Biochemist: The target is a lysozyme inhibitor LprI-like N-terminal domain-containing protein from Alphaproteobacteria, possibly just one domain of it.

Its sequence is: MQFRRPLSLLALALLVVGPHPVRADAPAAKDIAVIGDCLRKQDKKSGSQEADEAVCLMAVAKPCMGGDETAVTARRQIDCLDRERLVWDQIVNDSYKTMMNALEPDQQAKLREMQRSWIQTRDLTCAFWYDYFQGTMANPMIAYCNNRETARRAIFLRIFAADIAERK

The starting design, a 72-residue minibinder, is: MSKDQKVLKELKKRLDKTKEEMEEKGLTSPRNRLKALIKLKKKINKILKERGIKSEEVISQAYFLLYERFGF

Predicted starting complex, target first:
Amino acid sequence: MQFRRPLSLLALALLVVGPHPVRADAPAAKDIAVIGDCLRKQDKKSGSQEADEAVCLMAVAKPCMGGDETAVTARRQIDCLDRERLVWDQIVNDSYKTMMNALEPDQQAKLREMQRSWIQTRDLTCAFWYDYFQGTMANPMIAYCNNRETARRAIFLRIFAADIAERK
Amino acid sequence: MSKDQKVLKELKKRLDKTKEEMEEKGLTSPRNRLKALIKLKKKINKILKERGIKSEEVISQAYFLLYERFGF
């Protein structure tokens, strides 16, 4: 009497995979190129020239706002900041994959936990600043915080991923 | 240009000037930036109140300008 159980598992899986109207967007190719070219310029610095990948922050968002963030709505500010964050998110994910492909299983487990903890820390950090500024709605300060924190992580992982890939 | 936009442009100019002055004096450490952020938040709140700005959107835009320049 045990033929009533397996179909519910398949139905549950199909229900979870339904279309998502606000699914995570991929970054535009031109935005990838803008930040990628900026980061490549930092990679070429050597000797007494000091690299600073942080100068690449806002490289998509600022032009998206027309070069003057005070001349656009808060919605446009948020949209431009989120548009840039998609590029930094891709760099985080690509760097993570590169590291996972090169690391041993115990190191993979530590990297996985490190990235889970970072996601929670980012969300709490930006929530703290939102609360400190007594925010009551979605606002561009949180979008900026998320963009900046993701960019910092992307830069950090990109450097390690490049070193690990070179060793292999 | 709306009253709200004029206030935001004025705040941007003041924040940019303060940041430039601090950079010229070498006051760029996390300690100096955090102390400036705290002081400027109070000043921004006073200006917004004096100008009658009650829009949560405009207030959040003012905080974005502040945090982007002095946060870390």

Where do they meet?

Structural biologist: Every structure and outcome here is a computed prediction, plausible but untested by experiment. The target offers a largely hydrophobic helical surface, including Trp129, Phe133, Met141 and Tyr144, bordered by Arg148, Arg152 and a loop carrying Asp68, Glu69 and Thr70. The binder lays its third helix across this surface, while its first helix meets the loop.

Biochemist: The first step combines Lys12His and Glu57Ala. Binder Lys12 forms salt bridges with target Asp68 and Glu69, and binder Glu57 hydrogen-bonds to the target's Ala74 backbone. What happens?

Structural biologist: Predicted affinity decreases, so both are dropped. The binder cannot be placed reliably, which leaves the cause unclear.

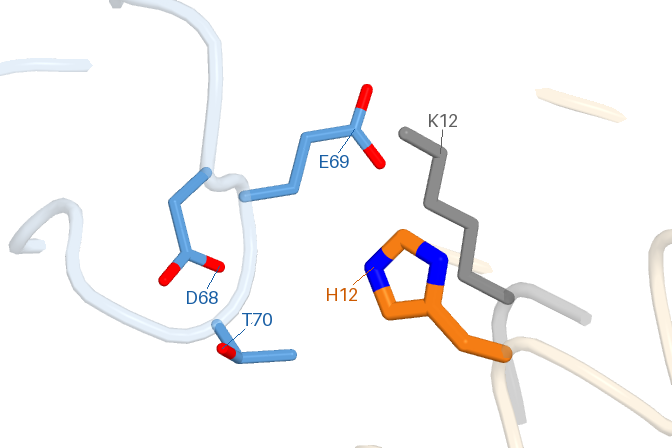
Lys12His beside target Asp68, Glu69 and Thr70, with the old side chain gray, the new one orange and target residues blue. Each close-up shows one of several predicted models, with close polar atoms joined by dashes; only those that persist from model to model count as bonds in the text.

Biochemist: What about Gln61Thr, in the third helix? The glutamine hydrogen-bonds to the backbone of target Val72 and touches Ala74 and Gln77.

Structural biologist: Predicted affinity hardly moves, and glutamine stays. Threonine hydrogen-bonds to target Gln77 instead, perhaps an even trade.

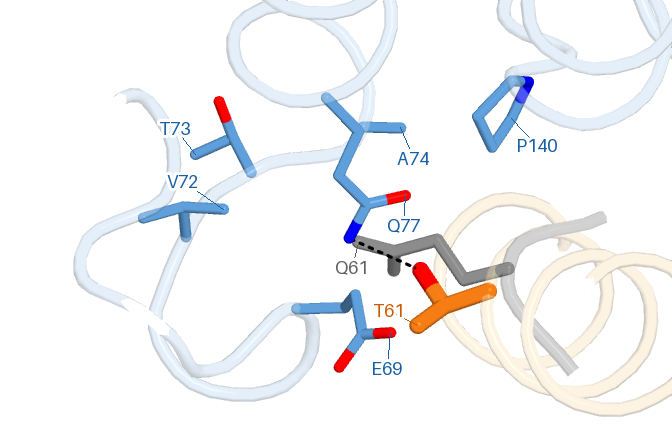
Gln61Thr with target Val72, Ala74 and Gln77.

Biochemist: And Lys12Leu, removing the first-helix charge that pairs with target Asp68 and Glu69?

Structural biologist: It comes out level in the prediction and is not kept. Leucine rests against target Thr70, as binder Gln5 now does with added hydrogen bonds, possibly offsetting the lost salt bridges.

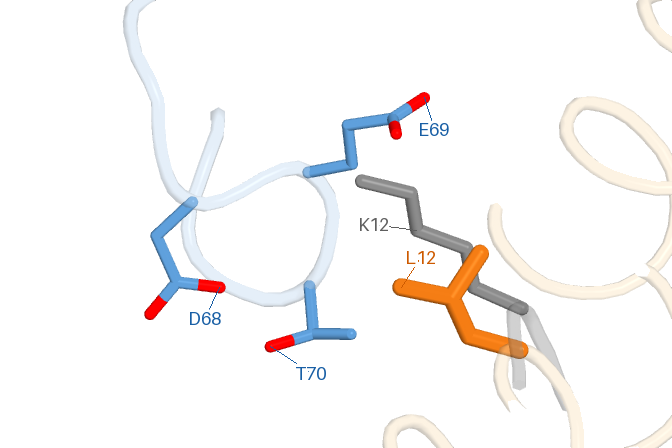
Lys12Leu with target Asp68, Glu69 and Thr70.

Biochemist: Next come Lys41Arg and Glu68Asp. Lys41, in the binder's second helix, leans on target Tyr132 and Phe133. Binder Glu68 touches target Tyr144 and sits near the like-charged Glu69.

Structural biologist: The pair is predicted to weaken binding and is discarded. No dependable arrangement of the complex emerges, so contacts cannot explain why, though both replacements preserve charge.

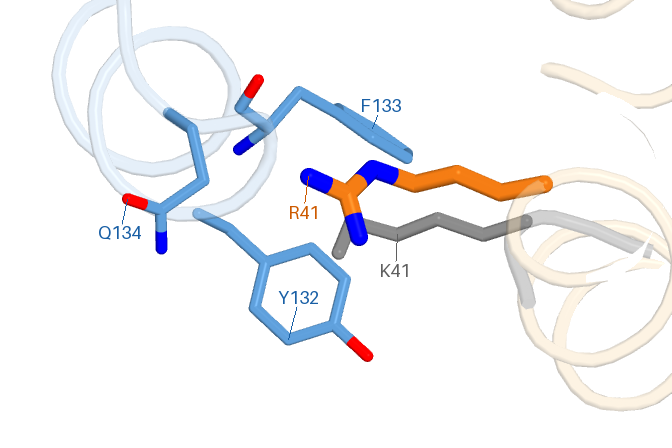
Lys41Arg near target Tyr132, Phe133 and Gln134.

Biochemist: How about Arg33Met with Tyr67Phe? Binder Arg33 lies near another positive charge, target Arg148. Binder Tyr67 hydrogen-bonds to target Trp129 and nestles against Met141, Tyr144 and Cys145.

Structural biologist: Expected binding is about the same, so the starting design stands. Methionine makes no lasting target contact, while phenylalanine preserves the ring's packing, suggesting that the hydroxyl is dispensable.

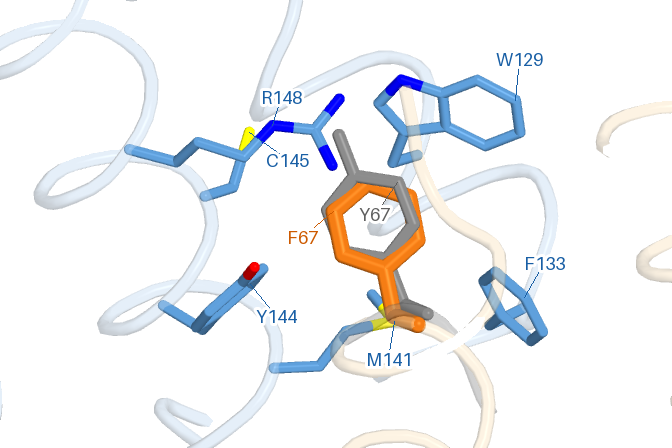
Tyr67Phe among target Trp129, Met141, Tyr144 and Cys145.

Biochemist: Phe72Pro changes the binder's terminal residue, which only grazes target Arg148 and Arg152. How does it fare?

Structural biologist: Predicted affinity increases, making this the best design so far. Proline sits against target Trp129, and its backbone hydrogen-bonds to both arginines. Its ring restricts backbone motion, which may hold the tail in a suitable position.

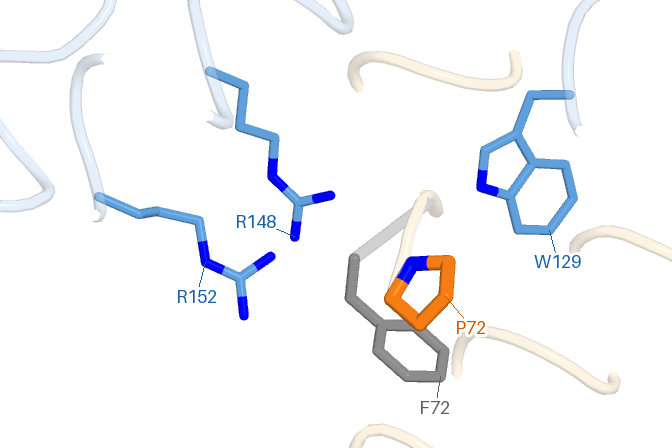
Phe72Pro with target Trp129, Arg148 and Arg152.

Biochemist: On that background, Tyr67Phe returns with Gly71Ala. The tyrosine now lies among target Trp129, Phe133, Met141, Tyr144 and Cys145 without its hydrogen bond, and the glycine's backbone bonds to target Arg148.

Structural biologist: This version is predicted to bind more tightly, and both replacements carry forward. Phenylalanine keeps the same neighbours, while alanine retains the backbone bond and adds packing against target Arg148. That contact or a stiffer tail may help, but this step does not separate the two replacements.

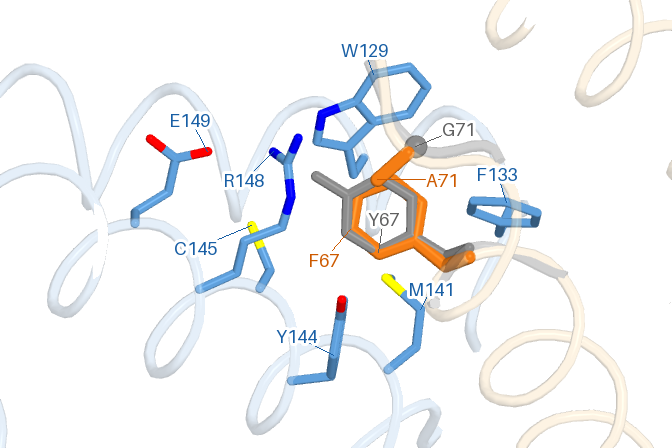
Tyr67Phe and Gly71Ala with target Trp129, Phe133, Tyr144 and Arg148.

Biochemist: What of Arg69Asn with Pro72Val? Binder Arg69 forms a salt bridge with target Glu69, and the proline meets target Trp129 and Arg148.

Structural biologist: They come out behind in the prediction, and neither stays. Asparagine loses the salt bridge; valine makes backbone bonds to target Arg148 and Arg152 but leaves Trp129. Either loss could be responsible.

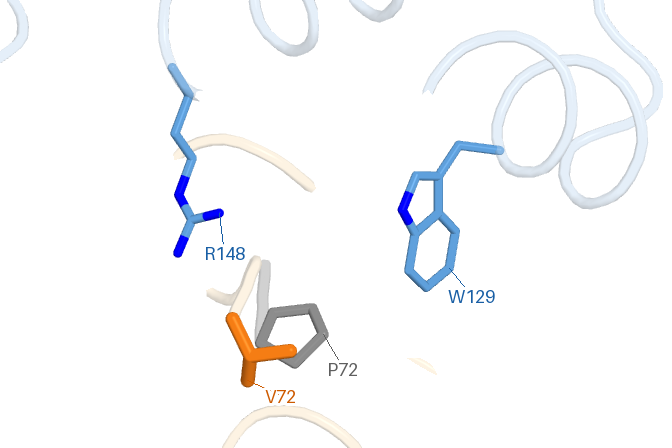
Pro72Val beside target Trp129 and Arg148.

Biochemist: The next step joins Met22Asn, Gln61Arg and Glu68Thr. The methionine has no regular target partner, the glutamine bonds to target Val72, and the glutamate contacts target Tyr144, still close to Glu69.

Structural biologist: Together they are predicted to strengthen binding, giving a new best design so far. Binder Arg61 hydrogen-bonds to the backbones of target Thr70 and Val72. Threonine keeps the Tyr144 contacts without a negative charge, and asparagine stays off the interface. A better hold on the loop and less repulsion are plausible reasons, though no single replacement can be credited. Binder Lys12 also loses its salt bridges.

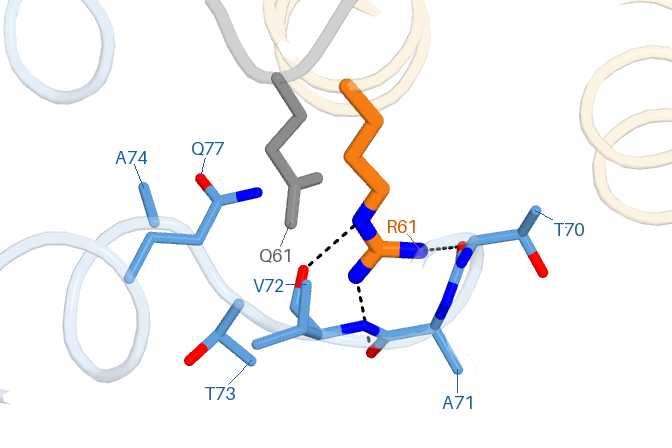
Gln61Arg with target Thr70, Ala71 and Val72.

Biochemist: Then Lys12Leu with Lys13Ala? Binder Lys12 now only brushes target Glu69 and Thr70, and its neighbour makes no consistent contact.

Structural biologist: Predicted affinity is essentially unchanged, so both lysines remain. Leucine reaches target Thr70, apparently to little effect, and alanine finds no partner.

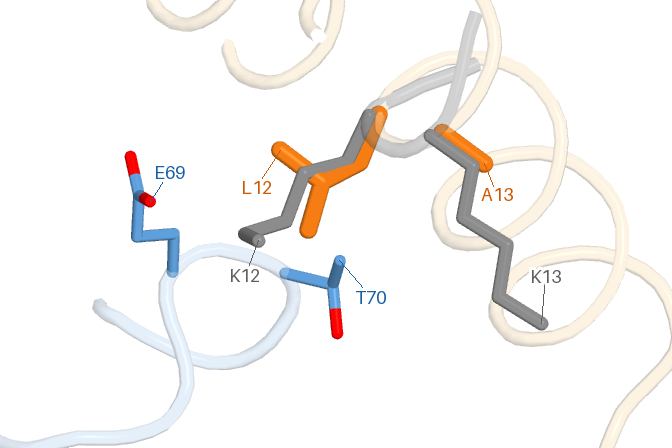
Lys12Leu and Lys13Ala with target Glu69 and Thr70.

Biochemist: Thr18Ile alters a first-helix residue with no stable target contact. What follows?

Structural biologist: The prediction is a near tie, and threonine is retained. Isoleucine does not engage the target either, which probably explains it.

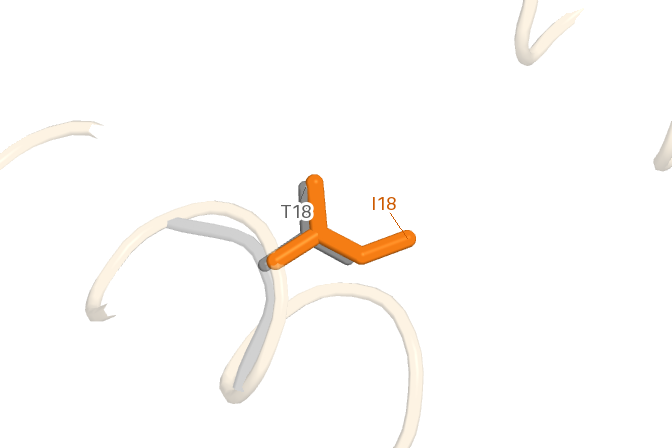
Thr18Ile, with no target residue near enough to draw.

Biochemist: And Asn45Asp, in the second helix, where the asparagine likewise lacks a target partner?

Structural biologist: That design is expected to be a weaker binder and is set aside. Aspartate adds a negative charge but no contact. Binder Gln5 loses its packing against target Thr70, but that also happens with Thr18Ile, so the contacts do not explain this result.

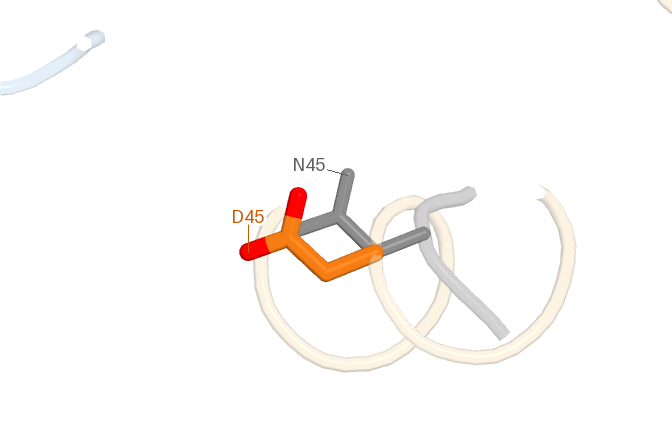
Asn45Asp, with no target residue close enough to show.

Biochemist: Consider Phe64Tyr, Phe67Tyr and Ala71Thr together. Binder Phe64 sits among target Met65, Gln77, Leu81, Pro140 and Met141. Binder Phe67 occupies the patch around target Trp129, and the alanine meets target Arg148.

Structural biologist: Predicted affinity decreases sharply, and all are rejected. Binder Tyr64 touches target Gln77, Pro140 and Tyr144 but loses Met65, Leu81 and Met141. Binder Tyr67 keeps its packing, while Thr71 loses the backbone bond to target Arg148. A hydroxyl is costly to bury among nonpolar groups, so I suspect position 64, although the others may contribute.

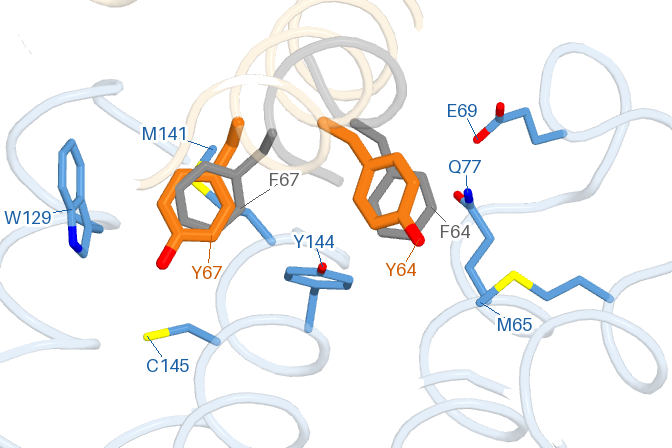
Phe64Tyr and Phe67Tyr with target Met65, Gln77, Trp129, Met141 and Tyr144.

Biochemist: What does Lys12Leu do alone, now that the lysine merely skims target Glu69 and Thr70?

Structural biologist: Predicted binding again holds steady, and lysine stays. Leucine lies against target Thr70, a contact that seems to add little.

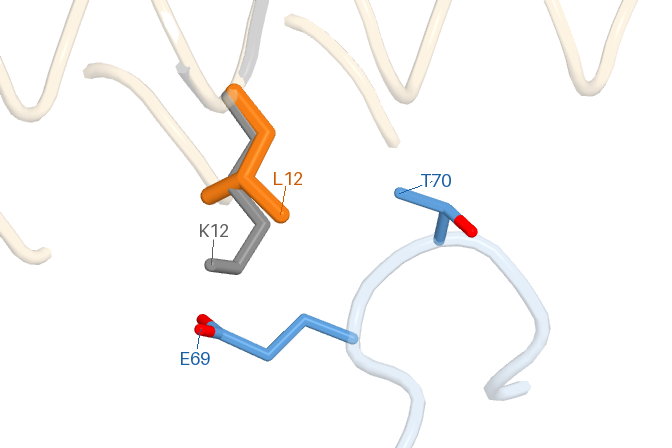
Lys12Leu beside target Glu69 and Thr70.

Biochemist: How does Asn22Arg fare, at a first-helix position with no persistent target contact?

Structural biologist: It is expected to bind about equally well and is not adopted. Arginine also stays clear of the target, so its charge probably matters little.

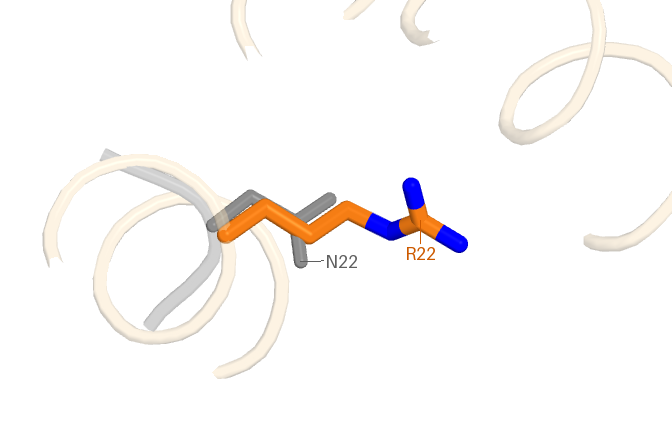
Asn22Arg, with no target residue within drawing range.

Biochemist: Now take Arg61Lys, Phe64Gln and Arg69Lys. The first arginine bonds to the target loop's backbone, the phenylalanine fills the pocket by target Met65 and Leu81, and the second arginine pairs with target Glu69.

Structural biologist: This design is predicted to bind far more weakly, so none is kept. Binder Lys61 preserves the backbone bonds, but Lys69 loses the salt bridge. Binder Gln64 hydrogen-bonds to target Gln77 while giving up Met65, Leu81 and Met141. Lost hydrophobic packing and lost charge pairing could both count.

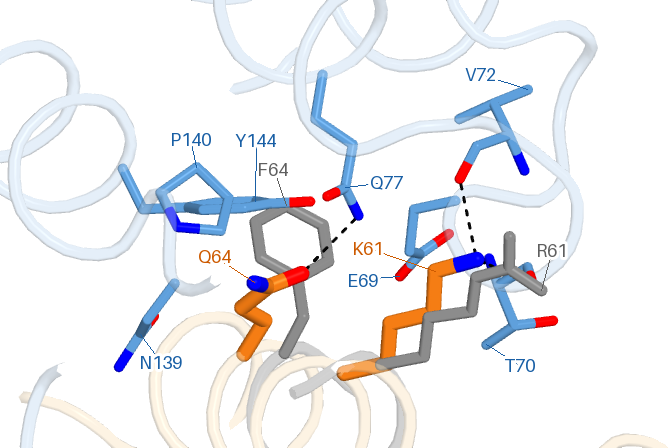
Phe64Gln and Arg61Lys with target Thr70, Val72, Gln77 and Pro140.

Biochemist: And Phe64Thr by itself, replacing the ring in that same pocket?

Structural biologist: It comes out far behind in the prediction, and phenylalanine stays. Threonine touches target Pro140 and hydrogen-bonds to Asn139, but misses the rest of the pocket. This step isolates position 64 and suggests that a small polar side chain cannot stand in for the buried ring, even with a new hydrogen bond.

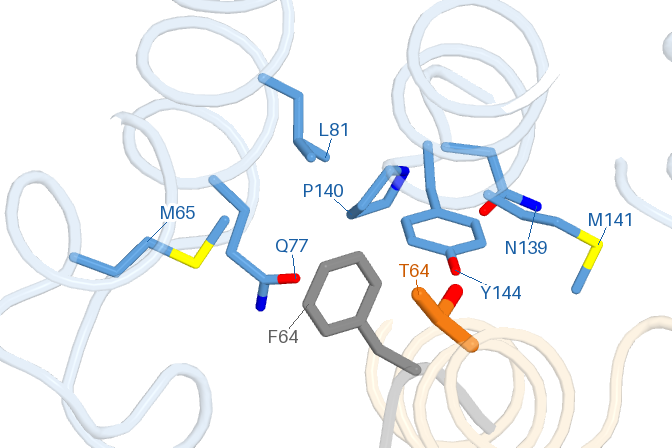
Phe64Thr with target Met65, Leu81, Asn139, Pro140 and Met141.

Biochemist: Which design is best overall?

Structural biologist: The one carrying Met22Asn, Gln61Arg, Tyr67Phe, Glu68Thr, Gly71Ala and Phe72Pro. It is predicted to bind far more tightly than the start, with a confidently modelled interface.

Its sequence is: MSKDQKVLKELKKRLDKTKEENEEKGLTSPRNRLKALIKLKKKINKILKERGIKSEEVISRAYFLLFTRFAP

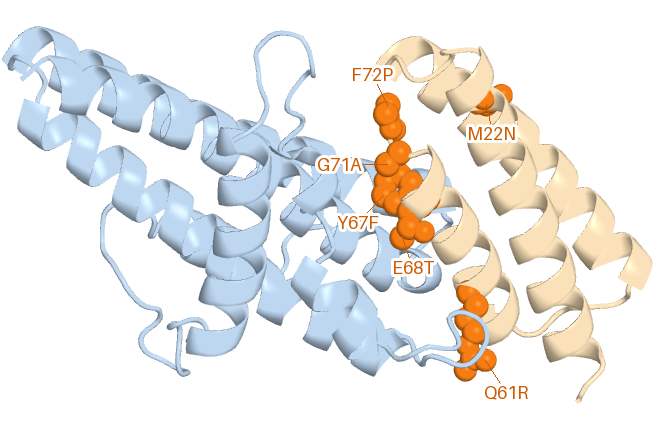
The final complex, with the target pale blue, the binder pale orange and side chains that differ from the start as orange spheres.

Biochemist: So what does this target want from a binder?

Structural biologist: The predictions favor an aromatic core on the third helix: Phe64 in the pocket of target Met65, Leu81 and Met141, and Phe67 against target Trp129 and Phe133, where a hydroxyl seems unnecessary. Toward the target's acidic loop, they favor a combination of binder Arg61 for backbone hydrogen bonds, Arg69 for a salt bridge and uncharged Thr68. In the tail, they favor compact Ala71 and rigid Pro72, presenting backbone to the target's arginines.

Binder positions 18 and 22 appear tolerant, and position 12 accepts lysine or leucine. The predictions argue against aspartate at 45, against giving up Arg69 and Pro72 together, and above all against trading Phe64 for a more polar side chain.